Client: What is the target, and where does the binder sit?

Consultant: It is a bacterial GDP-mannose pyrophosphatase. The site consists mostly of strands and loops, which a 69-residue minibinder faces with two helices. All structures and binding effects here are computed estimates, presumably reasonable, but not measurements.

Client: Here is the target: MPDAAPQRIGTRRAYHGRLLEVEVETLEAPDGRRFDLEIIRHPGAAAVVPLLSDPGADDPRVLLLRQFRHAAAARLWEIPAGVLEEGEEPLACARRELAEETGATARSIDHLTTFYTTPGFTDEQIHLFVATGIEVGEPSHEHDEFIEVQVVALREALTMIRDGTIVDGKSIVALLYLAGFRLGL

And the starting binder: GPLSPEDERAERRRIARRQLKILKGVLEVLEEDLARAEAKGASKARLKDLRDRIEWVEDMIDRIEDFLS

This is the structural model for those sequences.
């Protein structure tokens, strides 16, 4: 009985970098047709919405970053995020990246959802969290030249998603998920 | 490579200004949370927690403003 999906019959590494690995997989369709797919292997990432307001606030506030992204040739509005280090659990990564990029710690970090960014060519997953009970520490000596942090009302962030001001995928998903499914906005 | 002393000083001041902006925003949120908690009759423990956090943030703002002055 043929499978509805193609089966991998070979693989080779086309590139191995510091972050990414590109594999070329040879697949065979149920009808016997063979073709290659380029797959980008990614270690995964975690991202976190720093929620400053208590539950039940009418106008919840969050921390957002302005960060230059070379691939987009633009400064983008983003939530704190980073790539998982070897052996690092996603929640630990979210906590670490929150501290590194904003100087904040949180009394609680809770999982929102996990999603594939572009499964047509990469296995990258981003684990999304919300952080509550935010405490901002003393200034640190972190080398963080290109990141600006701002307090933004969540409802304003939703408007920024609607009008195209926020175009970063993980940030859009996390902010909408939080607003819709956890806060009922 | 390592930053020059002049670049290190500029970086420390940039970090401090970032933290100051964050802390002022946090203070505003905490004050709103306290006002709402008081209006809704929150527990004494919750109100004390909010007031303690506000005091800590105010102290941090003062220290950073002194550093930047």
């Amino acid at each position: 009985m043929p499978d509805a999906a193609p089966q991998r019959i070979g693989t080779r590494r086309a590139y191995h970098g510091r972050l990414l690995e590109v594999e070329v997989e040879t697949l065979e369709a149920p009808d016997g047709r063979r073709f290659d797919l380029e797959i980008i292997r990614h270690p995964g990432a975690a991202a976190v919405v720093p929620l400053l307001s208590d539950p039940g606030a009418d106008d919840p506030r969050v921390l957002l970053l302005r960060q230059f992204r070379h691939a987009a040739a633009a400064r983008l509005w983003e939530i704190p995020a980073g790539v998982l280090e070897e052996g690092e659990e996603p929640l630990a990564c979210a906590r670490r990246e929150l501290a590194e990029e904003t100087g904040a710690t949180a009394r609680s970090i809770d999982h929102l959802t996990t999603f594939y960014t572009t499964p047509g060519f990469t296995d990258e997953q981003i684990h999304l969290f919300v952080a509550t009970g935010i405490e901002v520490g003393e200034p640190s000596h972190e080398h963080d030249e290109f990141i600006e942090v701002q307090v933004v009302a969540l409802r304003e962030a939703l408007t920024m998603i609607r009008d195209g001001t926020i175009v970063d995928g993980k940030s859009i998903v996390a902010l909408l998920y939080l607003a819709g499914f956890r806060l009922g906005l | 490579g390592p930053l020059s002393p002049e670049d290190e000083r500029a970086e420390r001041r940039r970090i401090a200004r970032r933290q100051l902006k964050i802390l002022k925003g946090v203070l505003e949120v905490l004050e709103e949370d306290l006002a709402r908690a008081e209006a809704k009759g929150a527990s004494k423990a919750r109100l004390k927690d909010l007031r303690d956090r506000i005091e800590w943030v105010e102290d941090m703002i003062d220290r950073i403003e002194d550093f930047l002055s």

Each candidate mutates the best design so far, the parent. Would you expect R46->K with R53->M to loosen the binder's hold?

Consultant: Yes, the predicted hold loosens greatly. In the parent's second helix, R46 forms a salt bridge with target D54, while R53 sits near the like-charged target R107. The candidate cannot be placed reliably, so its contacts are unknown and neither mutation can take the blame alone. Both are dropped.

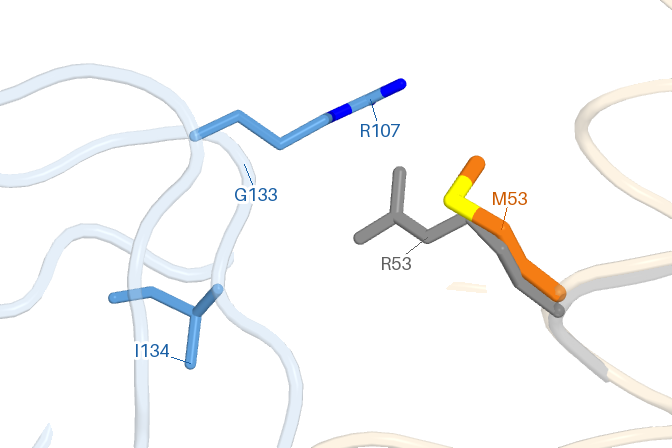
R53->M overlaid on the parent's pose near target R107, G133 and I134, with the old side chain gray, the new orange and target residues blue. Throughout, dashed lines are the polar contacts of just the one model drawn; the discussion ignores those that don't recur across predictions.

Client: True or false: L23->F with R36->N makes a weaker binder.

Consultant: True, it is predicted to be weaker. In the parent's first helix, L23 rests against target V136 and R36 against target A57. A bulky ring might crowd the first spot and a short amide miss the second, but the candidate's placement is too uncertain to tell. The parent stays.

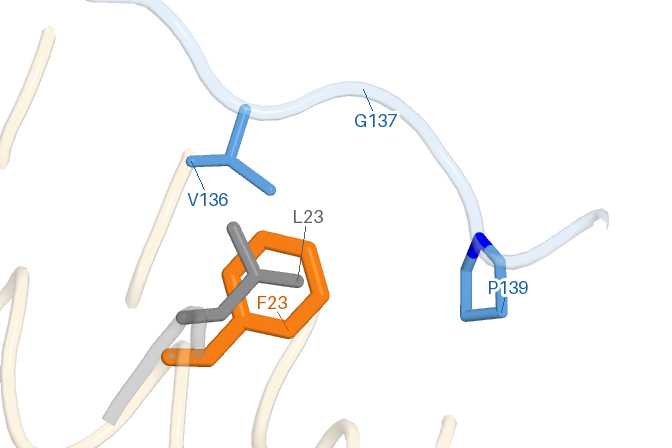
L23->F beside target V136, G137 and P139.

Client: What is the expected binding outcome of R18->K?

Consultant: Probably unchanged binding. On the first helix, R18 pairs with target D144 and leans on target V149; lysine instead hydrogen-bonds to the backbone of target I147. Binder I64 also leaves target P139. The exchange seems roughly even, and R18 stays.

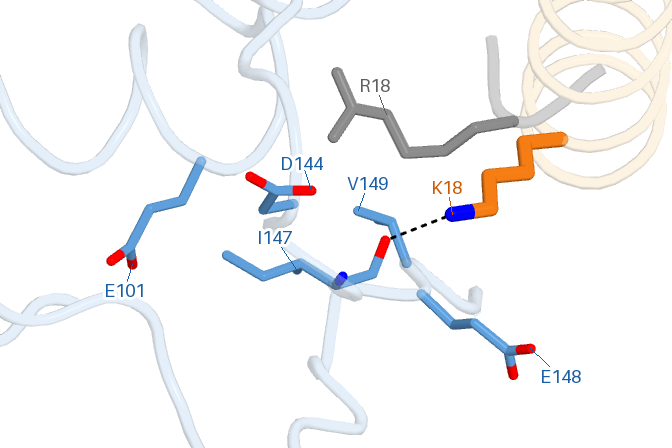
R18->K among target D144, I147, E148 and V149.

Client: Say whether Q19->W hurts or helps binding.

Consultant: It helps, by prediction. On the first helix, Q19 hydrogen-bonds to the backbone of target G137 and touches P139. Tryptophan lies against target V136 and P139 and bonds to the S140 backbone, so its broad ring plausibly buries more nonpolar surface. Binder R18 and W56 gain contacts with target E148 and E138 respectively, while binder L23 and M60 lose theirs. This becomes the parent.

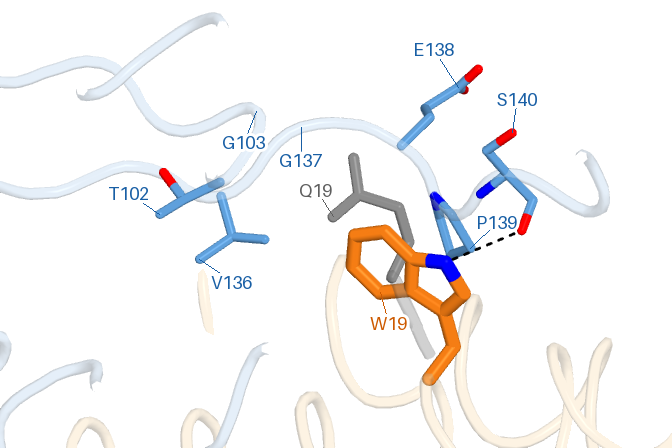
Q19->W beside target V136, G137, P139 and S140.

Client: Would you expect R36->N alone to loosen the hold?

Consultant: Yes, the modelled hold loosens. Arginine stretches along the target loop at G56 and A57, whereas asparagine only grazes A57, presumably for lack of length. Binder W56 also loses touch with target E138. R36 is kept.

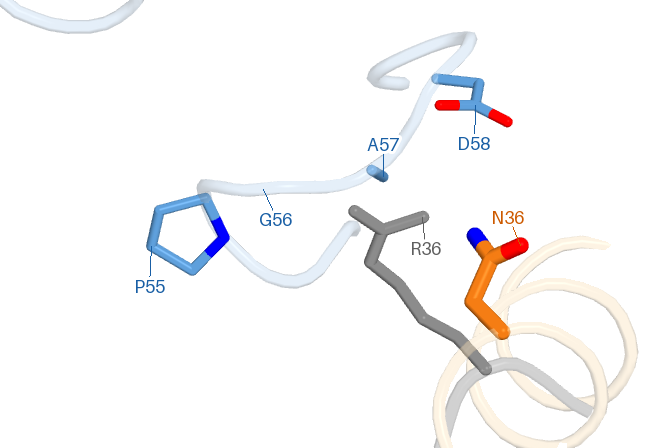
R36->N by the target loop from P55 to D58.

Client: True or false: R46->A weakens binding.

Consultant: True, computed binding weakens. Alanine makes no lasting target contact, and the salt bridge to target D54 disappears. That pairing apparently outweighs any repulsion from nearby target R107. Binder R36 also loses target G56, and binder W56 loses target E138. The parent stands.

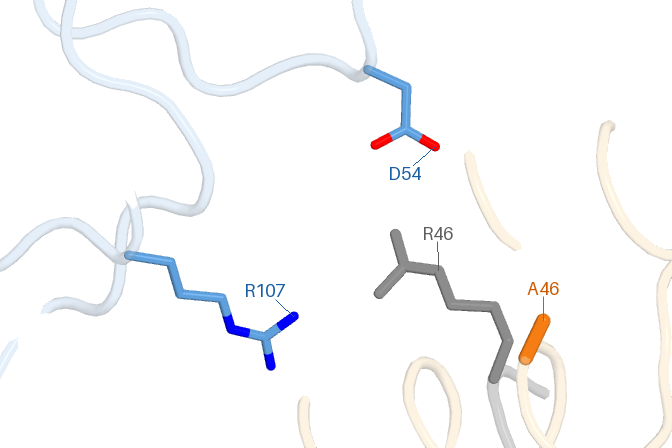
R46->A near target D54 and R107.

Client: What outcome is expected from E11->R with W56->R?

Consultant: Probably much improved binding. On the first helix, E11 has no stable partner in the parent, while R11 hydrogen-bonds to the backbone of target H141 and touches E145. On the second, R56 trades tryptophan's contact with target E138 for a salt bridge to E135, despite target R107 nearby. Binder R14 now pairs with target E145, and binder M60 meets target G137 and E138. Positive charge seems to suit these acidic patches, though the credit cannot be divided. Both mutations carry forward.

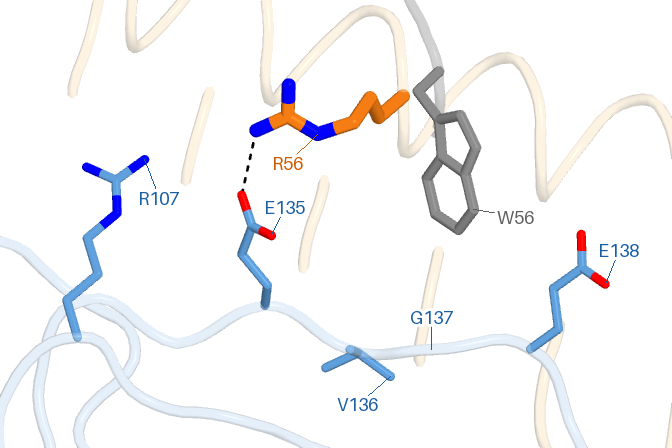
W56->R near target R107, E135 and E138.

Client: Does V57->Q hurt or help?

Consultant: Neither, in the prediction. This second-helix valine has no persistent target contact, and glutamine merely brushes target V136, seemingly too little to matter. V57 remains.

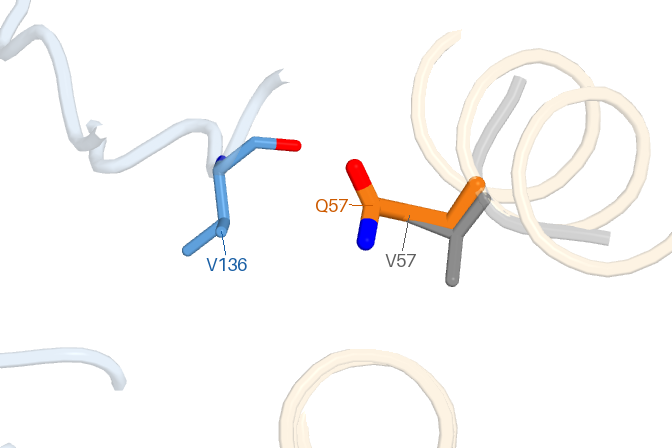
V57->Q beside target V136.

Client: Would you expect I15->A with R56->E to loosen the hold?

Consultant: Yes, it is predicted to loosen. Alanine gives up first-helix I15's faint contacts with target P139 and E145. Glutamate loses the bridge to target E135, which it may repel, and finds no steady substitute. The contacts recently gained by binder R14 and M60 vanish too. Charge reversal is a plausible cause, but it is not isolated. Neither mutation is kept.

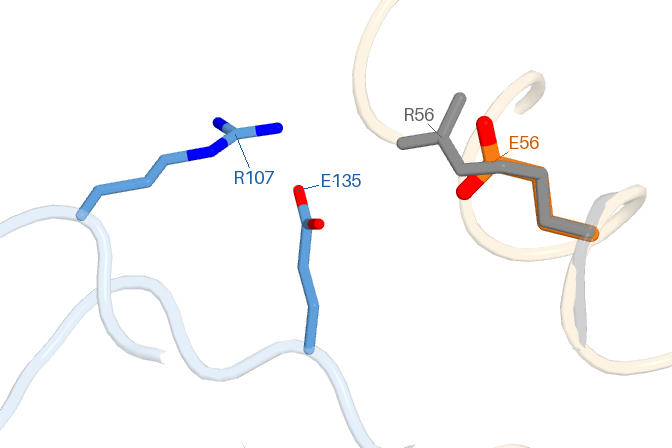
R56->E near target R107 and E135.

Client: True or false: I22->V makes a weaker binder.

Consultant: False, predicted binding becomes stronger. Either side chain at this first-helix position sits against target V149. Its binder neighbour W19, however, now also reaches V149 and hydrogen-bonds to the backbone of target G137. Removing a methyl group may give the ring room to settle. This is the new parent.

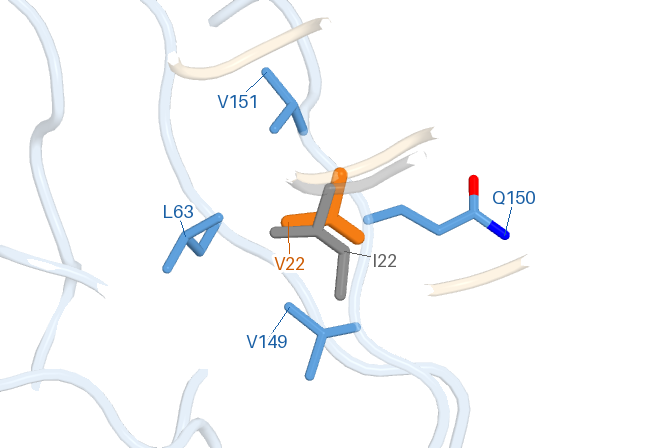
I22->V near target L63, V149, Q150 and V151.

Client: What is the expected outcome of M60->V?

Consultant: Probably little change. This second-helix position swaps contact with target G137 for E138, and binder R18 slips off target E148. The target loop appears to accept either nonpolar side chain. M60 stays.

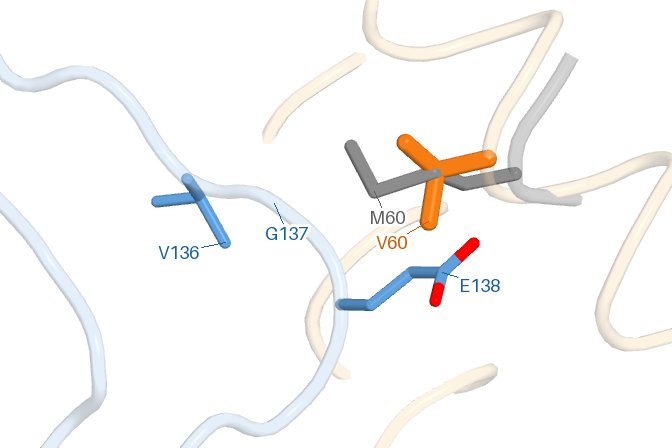
M60->V beside target V136, G137 and E138.

Client: Say whether L23->V hurts or helps.

Consultant: Neither, as modelled. In this parent, L23 only skims target V136, so valine presumably sacrifices little by losing touch. Binder R11 gains a salt bridge with target D144, without evident net benefit. The parent is retained.

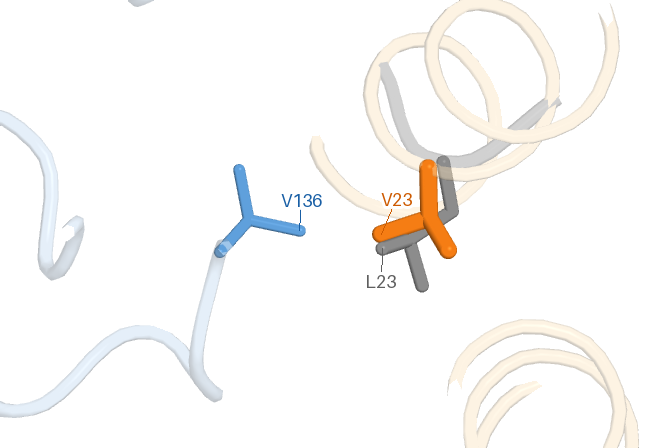
L23->V near target V136.

Client: Would you expect D33->K with R56->Y to loosen the hold?

Consultant: Yes, and the predicted loss is large. On the first helix, D33 touches target D54 and bonds to its backbone despite their like charges. Lysine forms a salt bridge with D54, touches target S53 and bonds to the L52 backbone, which looks attractive. But tyrosine forfeits the bridge to target E135 and scarcely meets V136 through E138. Binder V29, R36 and R53 also lose contacts with target S53, A57 and I134 respectively. Those losses may outweigh the gains, though either mutation could be responsible. Both are discarded.

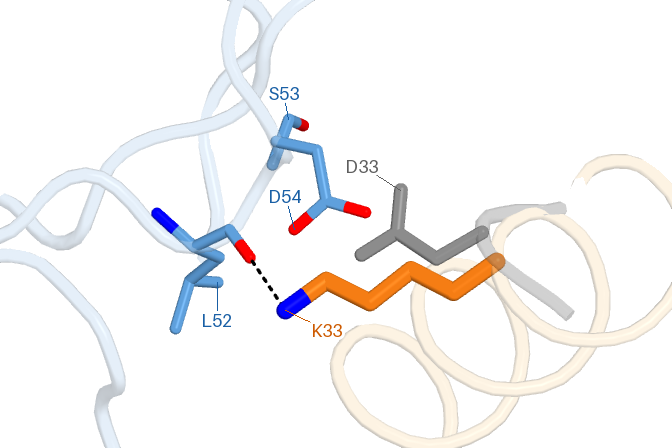
D33->K beside target L52, S53 and D54.

Client: True or false: V57->Q together with M60->V weakens binding.

Consultant: False; computed binding barely shifts. Unlike valine, Q57 hydrogen-bonds to the backbone of target V136, and V60 touches target E138 as well as G137. Binder R18 changes partners, and binder W19 and L23 gain contacts. The added contacts do not explain the flat result, and the parent stays.

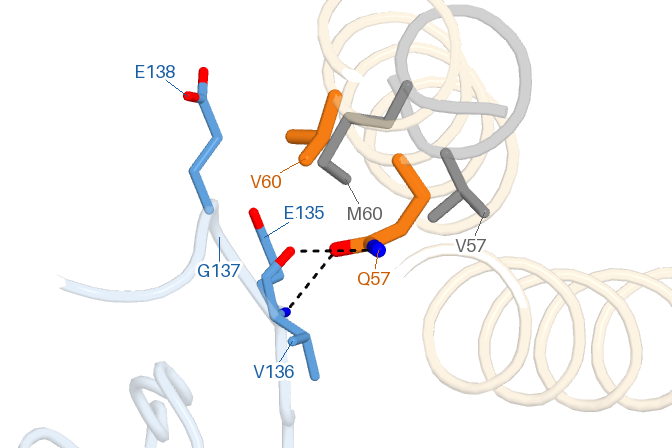
M60->V and V57->Q along target E135 to E138.

Client: What binding outcome is expected of E28->D?

Consultant: Probably unchanged binding. On the first helix, E28 forms a salt bridge with target R61, which the shorter aspartate hardly reaches. Binder E32 also pairs with R61, perhaps making that bridge dispensable. E28 is retained.

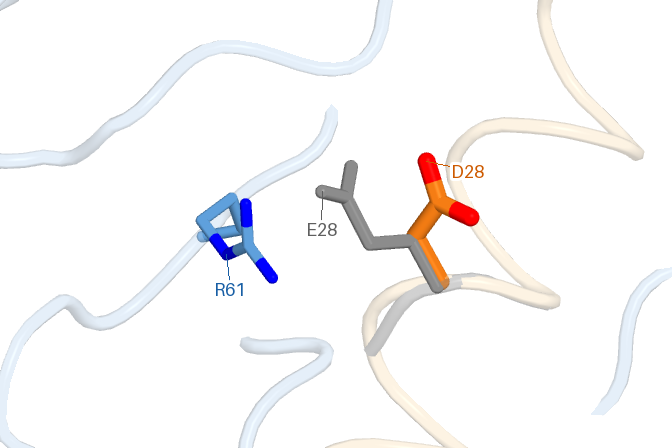
E28->D beside target R61.

Client: Which design comes out best overall?

Consultant: The one carrying E11->R, Q19->W, I22->V and W56->R, which is predicted to bind far better than the start, with a confidently modelled interface. Its sequence is: GPLSPEDERARRRRIARRWLKVLKGVLEVLEEDLARAEAKGASKARLKDLRDRIERVEDMIDRIEDFLS

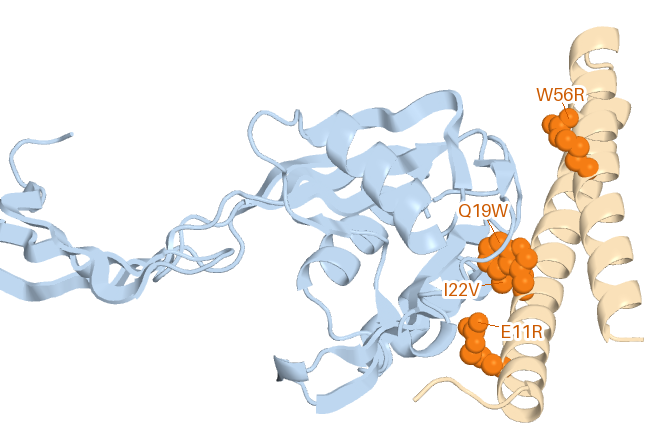
The whole final complex, with the target pale blue, the binder pale orange and side chains that differ from the start as orange spheres.

Client: So what does this target want from a binder?

Consultant: The predictions favor a nonpolar centre on the first helix: a broad aromatic at 19 against target V136, P139 and V149, with a compact valine at 22 beside it. Binder V26 and V29 cover target L52, though neither is varied here.

Around that centre, they favor long, charged side chains: binder R36 along target G56 and A57, and binder R46 paired with target D54. Arginines at 11 and 56 are favored as a pair, though only R56, bridging to target E135, keeps a clear contact in the final complex. Further salt bridges join binder E32, D49 and R63 to target R61, R107 and E138 respectively.

The predictions argue against R36->N and R46->A, and against the combinations that replace R56, even one that creates a salt bridge elsewhere. They tolerate the modest changes tried at binder positions 18, 28, 57 and 60, and valine at 23, but extra contacts alone bring no assurance of better predicted binding.